# Nanobody edits against thiol reductase thioredoxin

Target, thiol reductase thioredoxin: MYWKFIHLELKSMTGIKGVWIRDVMELNEENFDREVIRSKIPVFVFFWASWCTACKRTQEMVKKLDGEYSEKMKIHSLNVDRNFTISERYNIRGVPTFIVFVDGSETKREIGAKSKKQLEEMISEFV

Starting nanobody (VHH), numbered sequentially along the chain: QVQLVESGGGLVQPGRSLRLSCAASGYFSSPPPMAWYRQAPGKQRELVASISDDGRINYADSVKGRFTISRDNGKNTVYLQMNSLKPEDTAVYYCNVGMGLYWGQGTQVTVSS

All structures and binding effects here are computed estimates that experiments would have to confirm.

## Trial 1: Y27K and D53I

With Y27K and D53I installed, the nanobody is predicted to be a better binder than the starting design. In CDR2, the binder's D53 sits near the target's D81, bringing two negative charges together. Isoleucine removes that pairing and rests against D81 instead. In CDR1, position 27 hydrogen-bonds to the target's T53 through its backbone, as either tyrosine or lysine. Relief of charge repulsion is the likelier explanation, though this trial cannot separate the edits. Both are carried forward into the working design.

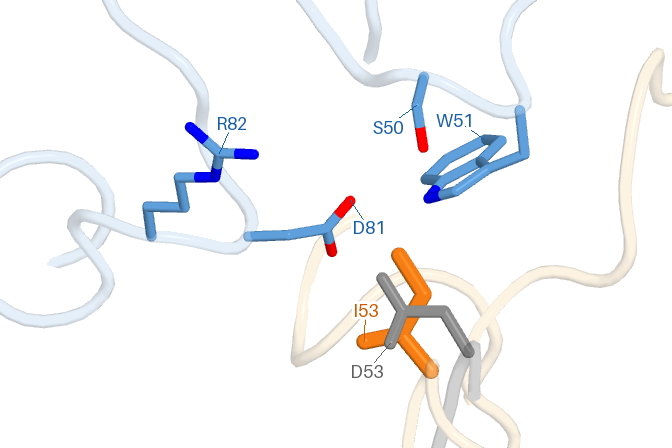
D53I beside the target's S50, W51, D81 and R82, with the old side chain gray, the new one orange and target residues blue. Only one of the repeated predictions is pictured each time, with dashes for its possible hydrogen bonds; some don't hold up in repeat predictions, and the text doesn't count them.

## Trial 2: P31W and P33V

Predicted affinity following P31W and P33V turns out far lower than the working design's. In CDR1, P31 only grazes the target's W51, while P33 lies against it. The variant cannot be placed reliably on the target, so its contacts are unknown. Proline restricts the backbone, and removing two from a run of three may let the loop lose its shape. Neither edit is kept.

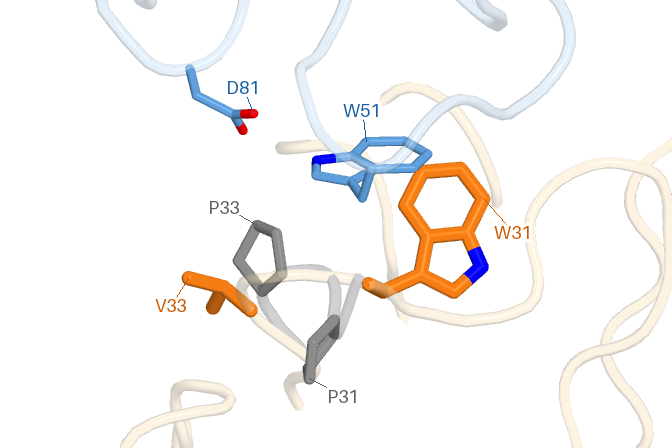
P33V and P31W near the target's W51 and D81, with the variant laid onto the earlier design's pose.

## Trial 3: K27H and P33F

In the model, the K27H and P33F variant seems to bind much less strongly than the working design. No dependable binding arrangement emerges to replace the CDR1 contacts, from K27's backbone to the target's T53 and from P33 to its W51. Histidine could in principle make the same backbone bond, so suspicion falls on exchanging the compact proline for a large aromatic ring, although the edits are tested together. Both are dropped.

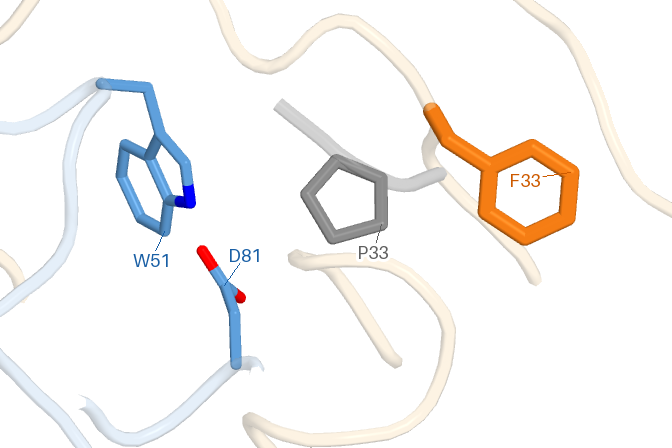
P33F with the target's W51 and D81.

## Trial 4: L101I

If L101I is applied, binding is expected to go up. The binder's L101, in CDR3, lies against the target's W51, V80, G94 and V95. Isoleucine keeps W51, V80 and G94, gives up V95, and reaches I92 and R93. The two side chains are equally large and both hydrophobic, but isoleucine branches closer to the backbone. That shape probably fits this largely nonpolar patch of target loops better. L101I joins Y27K and D53I in the working design.

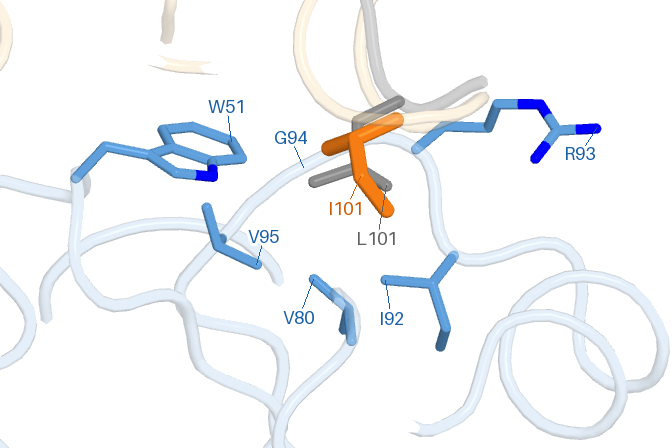
L101I among the target's W51, V80, I92, R93, G94 and V95.

## Trial 5: P31G and G100A

With P31G and G100A installed, the nanobody is predicted to be a far poorer binder. The contacts do not explain this: CDR1 position 31 still brushes the target's W51, and CDR3 position 100 keeps its backbone hydrogen bond to the target's R93. Glycine may loosen CDR1, or alanine may restrict a CDR3 backbone that needs glycine's freedom. The working design keeps P31 and G100.

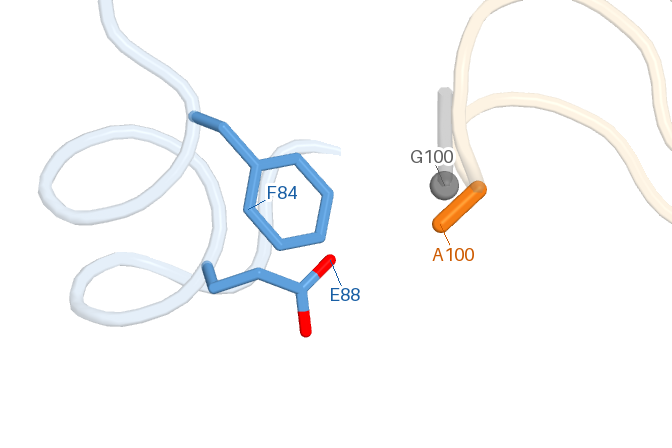
G100A with the target's F84 and E88.

## Trial 6: G98P

Computed affinity following G98P turns out much lower. The binder's G98, in CDR3, makes only glancing contact with the target's W51 and D81, yet with proline there the model finds no convincing complex. Proline adds a ring, locks a backbone angle and removes the amide hydrogen, any of which could disturb the loop that carries I101. Glycine stays.

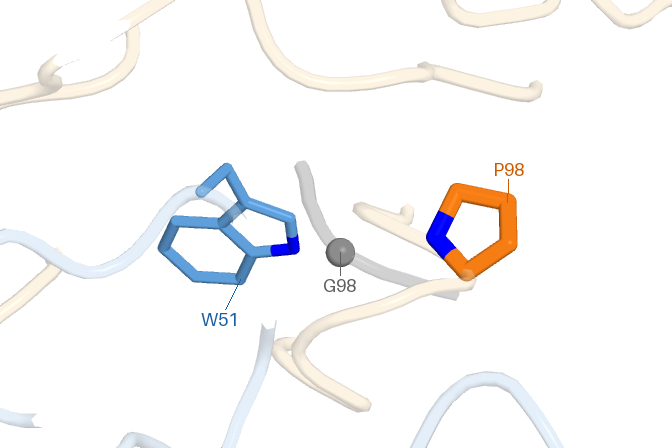
G98P next to the target's W51.

## Trial 7: F28L and P33Y

The F28L and P33Y variant appears, by prediction, to bind far less strongly than the working design. Both CDR1 positions start out against the target's W51. Leucine at 28 keeps that contact, though without an aromatic ring, while tyrosine at 33 finds no lasting hold on the target. This is another large loss in a variant lacking P33, but F28L may share the blame. Both edits are discarded.

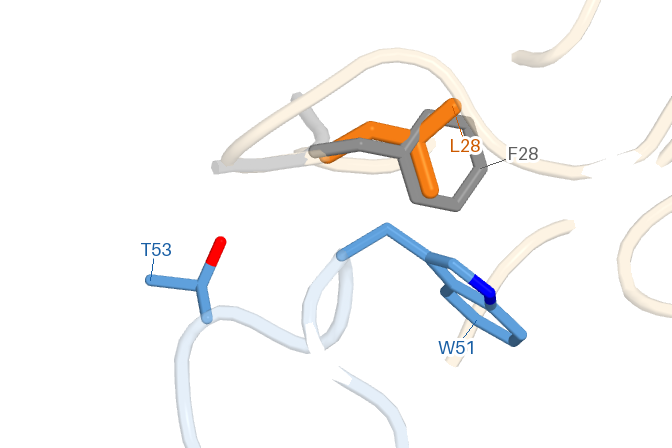
F28L with the target's W51 and T53.

## Trial 8: I53D

If I53D is applied, predicted binding goes down. Restoring the original CDR2 aspartate replaces isoleucine's contact with the target's D81 by a close approach of like charges. The binder's P33 gains contact with D81, but this does not make up the difference. Because the edit stands alone, it shows that isoleucine is favored over aspartate here, probably in part because it avoids repulsion. I53 is retained.

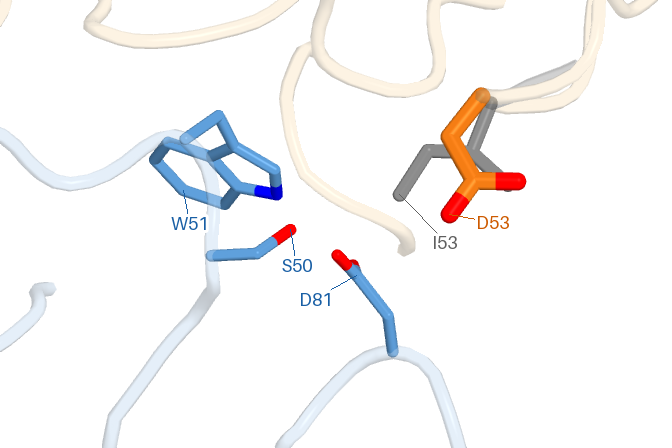
I53D near the target's S50, W51 and D81.

## Trial 9: S29A

With S29A installed, the nanobody is expected to be a roughly equivalent binder. In CDR1, the hydroxyl of S29 hydrogen-bonds to the backbone of the target's S50 and W51. Alanine loses those bonds but nestles against W51, and the binder's own backbone bonds to the target's W51 and T53 survive. The hydroxyl therefore looks dispensable, perhaps because the new packing offsets it, or because bonding to the target gains little over bonding to water. With no clear gain, S29 remains.

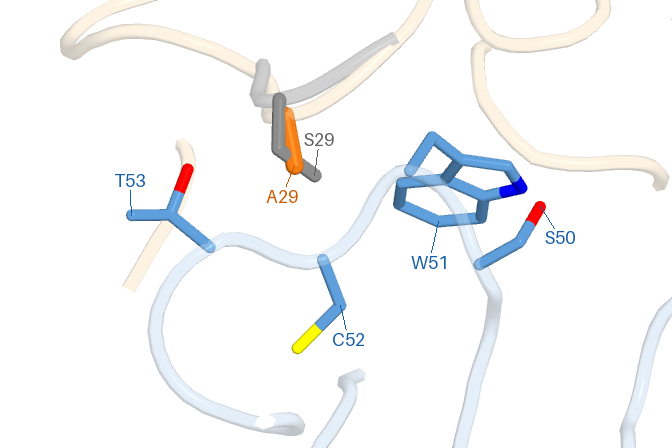
S29A alongside the target's S50, W51, C52 and T53.

## Trial 10: I53V

Modelled affinity following I53V turns out lower. Valine is uncharged and branched like isoleucine, but one carbon shorter. Where I53 rests against the target's D81, valine only skims D81 and W51. This suggests that avoiding a negative charge is only part of the CDR2 position's job, and that the side chain also needs enough reach to meet the target. The working design keeps isoleucine.

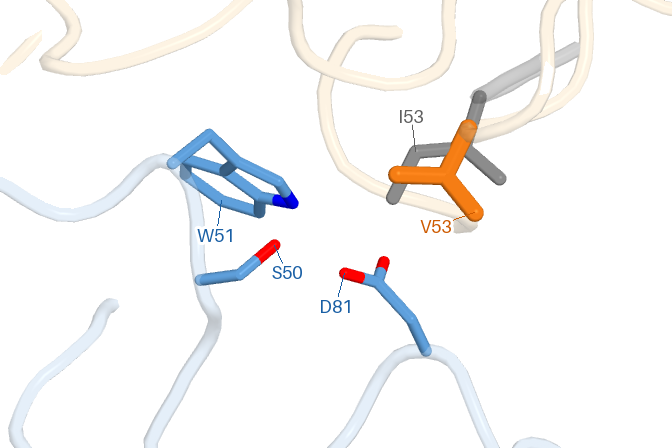
I53V with the target's S50, W51 and D81.

## Trial 11: S30V and I53T

It seems from the prediction that the S30V and I53T variant binds less strongly than the working design. In CDR1, valine turns S30's faint contact with the target's S50 and W51 into closer packing. In CDR2, threonine has no consistent contact with the target, and the binder's M99 picks up contact with the target's D81. Threonine is short like valine, so lost reach at binder position 53 is a plausible cause, though the effect of S30V is not isolated. Neither edit is adopted.

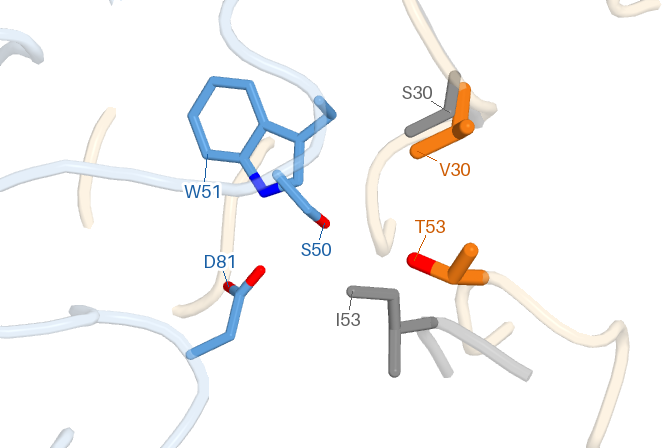
S30V and I53T near the target's S50, W51 and D81.

## Trial 12: F28M

If F28M is applied, binding is predicted to fall. Methionine still lies against the target's W51, as the CDR1 phenylalanine does, but contacts shift elsewhere. The binder's P33 and M99 gain contact with the target's D81, while I101 loses W51. A rigid, flat ring may seat the binder around this tryptophan better than a flexible chain can. F28 stays in place.

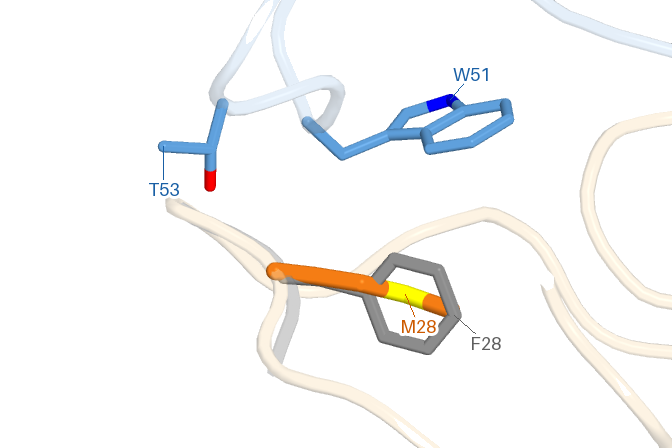
F28M beside the target's W51 and T53.

## Trial 13: P32Y

With P32Y installed, the nanobody is computed to be a much weaker binder. P32, the middle proline of CDR1, sits against the target's W51, and the tyrosine variant yields no trustworthy placement. Proline rings pair well with aromatic side chains and also stiffen a loop. Tyrosine probably sacrifices that close fit, the stiffness or both, so the edit is set aside.

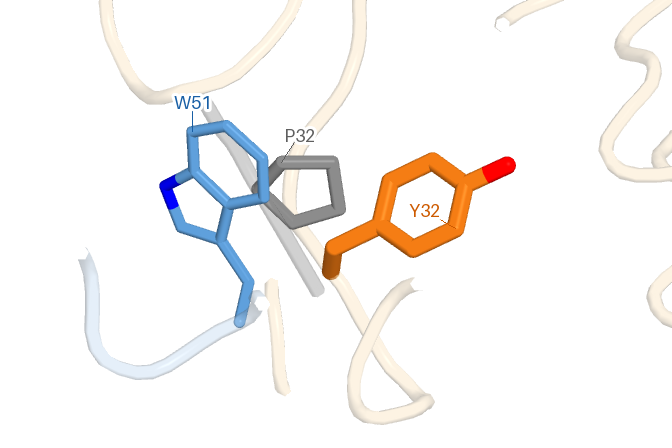
P32Y with the target's W51.

## Trial 14: S30Y

Predicted affinity following S30Y turns out lower. The small CDR1 serine touches the target's S50 and W51 only lightly, whereas tyrosine presses against W51. The contacts alone do not account for the loss. As in the variant containing S30V, closer packing at this position comes without a better result. S30 is kept.

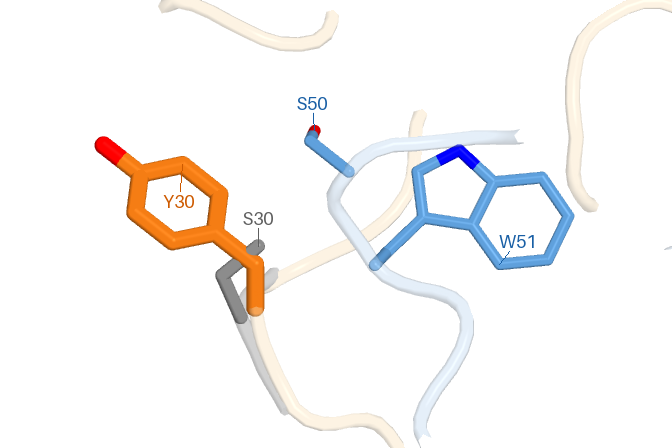
S30Y near the target's S50 and W51.

## Trial 15: S30T and G100F

The S30T and G100F variant seems, in the model, to bind less strongly than the working design. Threonine in CDR1 keeps serine's light touch on the target's S50 and W51. In CDR3, phenylalanine preserves the backbone hydrogen bond to the target's R93 and reaches F84, in a target helix, but the binder's M99 loses its own contact with F84. The new ring may simply displace a useful neighbor, although S30T could also contribute. Neither edit is carried forward.

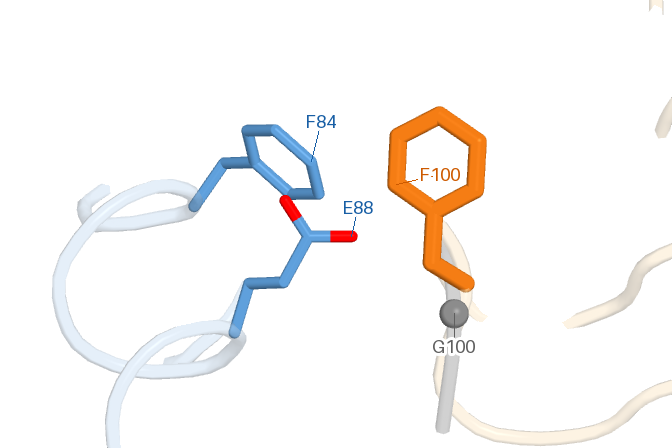
G100F with the target's F84 and E88.

## Trial 16: M99S and G100F

If M99S and G100F are applied together, binding is expected to go down. Serine at CDR3 position 99 stays in contact with the target's F84 and adds a hydrogen bond to its D81. Phenylalanine at 100, however, only brushes the target's I92, and the backbone bond to R93 is gone. Losing that bond or methionine's larger nonpolar surface may outweigh the new polar contact. The working design keeps M99 and G100.

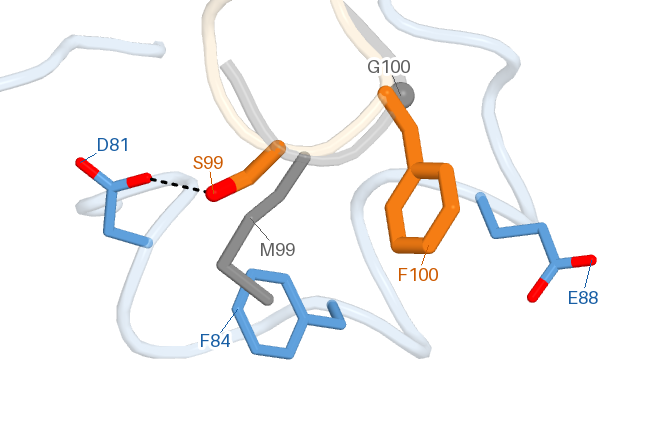
M99S and G100F near the target's D81, F84 and E88.

## Trial 17: P33I

With P33I installed, the nanobody is predicted to be a far inferior binder. P33 lies against the target's W51, and with isoleucine in its place no credible complex is found. This edit isolates a CDR1 position previously changed only alongside others. Isoleucine fails alone, and the variants carrying valine, phenylalanine or tyrosine all fare badly too. Hydrophobicity is apparently not enough, and proline's ring shape or backbone constraint is probably what matters. P33 remains.

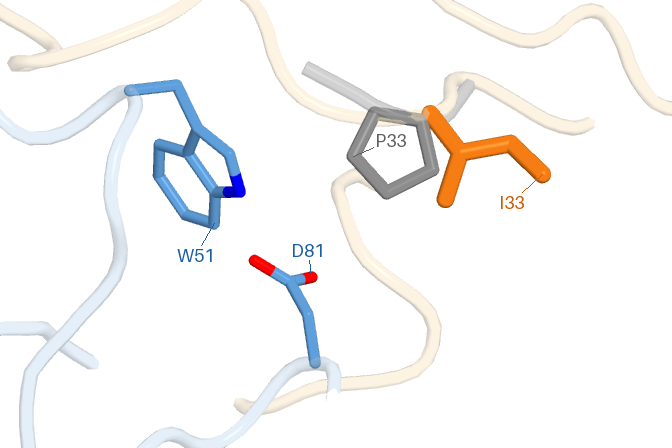
P33I near the target's W51 and D81, with the variant laid onto the earlier design's pose.

## Trial 18: I101E

Computed affinity following I101E turns out far lower. The CDR3 isoleucine fits among the target's W51, V80, I92, R93 and G94, while the glutamate variant has no well-defined position on the target. Although R93 might seem to offer a charge partner, the patch is mostly nonpolar, and stripping water from a carboxylate there would probably be costly. I101 is retained.

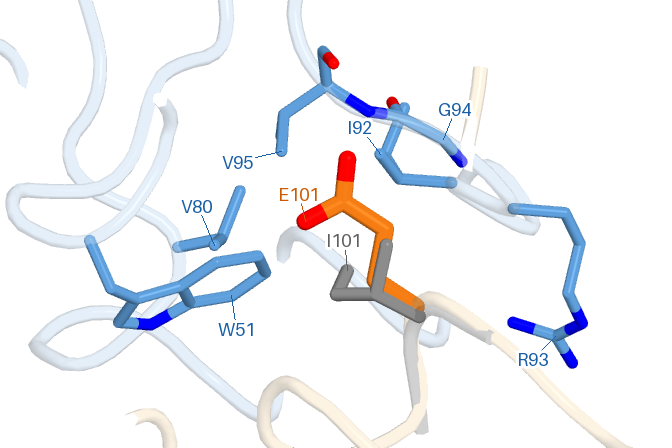
I101E among the target's W51, V80, I92, R93, G94 and V95, with the variant laid onto the earlier design's pose.

## Trial 19: G98R

The G98R variant is predicted to bind much less strongly than the working design. G98 lies just within reach of the target's W51 and D81, so arginine could in principle form a salt bridge with D81. Instead, the model cannot settle on a bound arrangement. Proline and arginine are very different, yet both fail, suggesting that this CDR3 position has little room or needs a backbone shape that favors glycine. The edit is not kept.

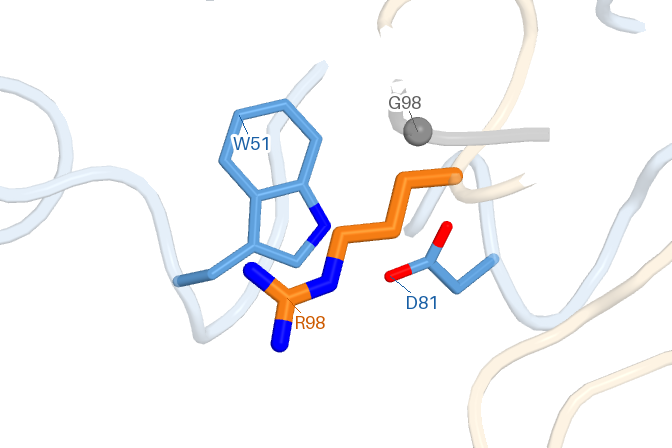
G98R with the target's W51 and D81.

## The final design

The best design overall carries Y27K, D53I and L101I. It is predicted to bind far better than the starting nanobody, with moderate confidence in the modelled interface.

Final sequence: QVQLVESGGGLVQPGRSLRLSCAASGKFSSPPPMAWYRQAPGKQRELVASISIDGRINYADSVKGRFTISRDNGKNTVYLQMNSLKPEDTAVYYCNVGMGIYWGQGTQVTVSS

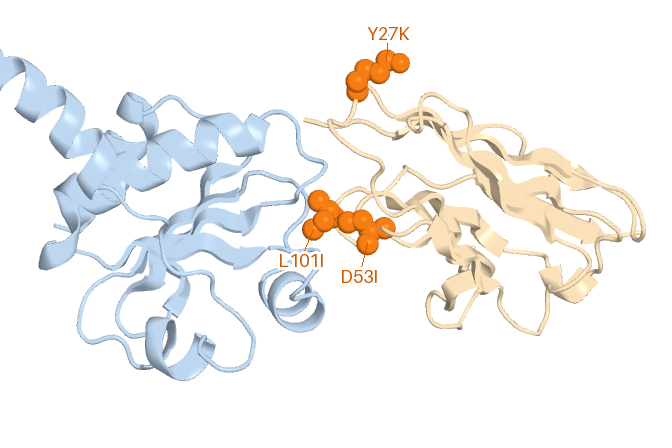
The whole final complex, with the target pale blue, the binder pale orange and side chains that differ from the start as orange spheres.

## What this target wants from a binder

The predictions favor a binder that surrounds the target's W51 with rings and nonpolar side chains: F28, P32 and P33 from CDR1, and I101 and Y102 from CDR3. At binder position 101, isoleucine is preferred to leucine and extends the contact to the target's I92 and R93. Facing the target's D81, binder position 53 does best with an uncharged side chain of sufficient reach, isoleucine beating both aspartate and valine.

Hydrogen bonds involving backbone complete the modelled interface. Binder positions 27 and 29 bond to the target's T53, position 29 also to W51, G100 to R93, and Y102 to the backbone of V95. Serine and alanine serve about equally at 29, and no separate benefit is established for lysine at 27. The binder's M99 meets the target's F84, and framework W103 lies against R93.

The predictions argue against replacing the binder's P32, P33 or G98, swapping F28 for methionine, enlarging S30 to tyrosine, or placing an acidic residue at 53 or 101. Keeping P31 and G100 also looks prudent, though they are only changed in paired edits. An added contact is not enough by itself: the predictions favor a close fit around the target's W51 that leaves the binder's loop-shaping prolines and glycines intact.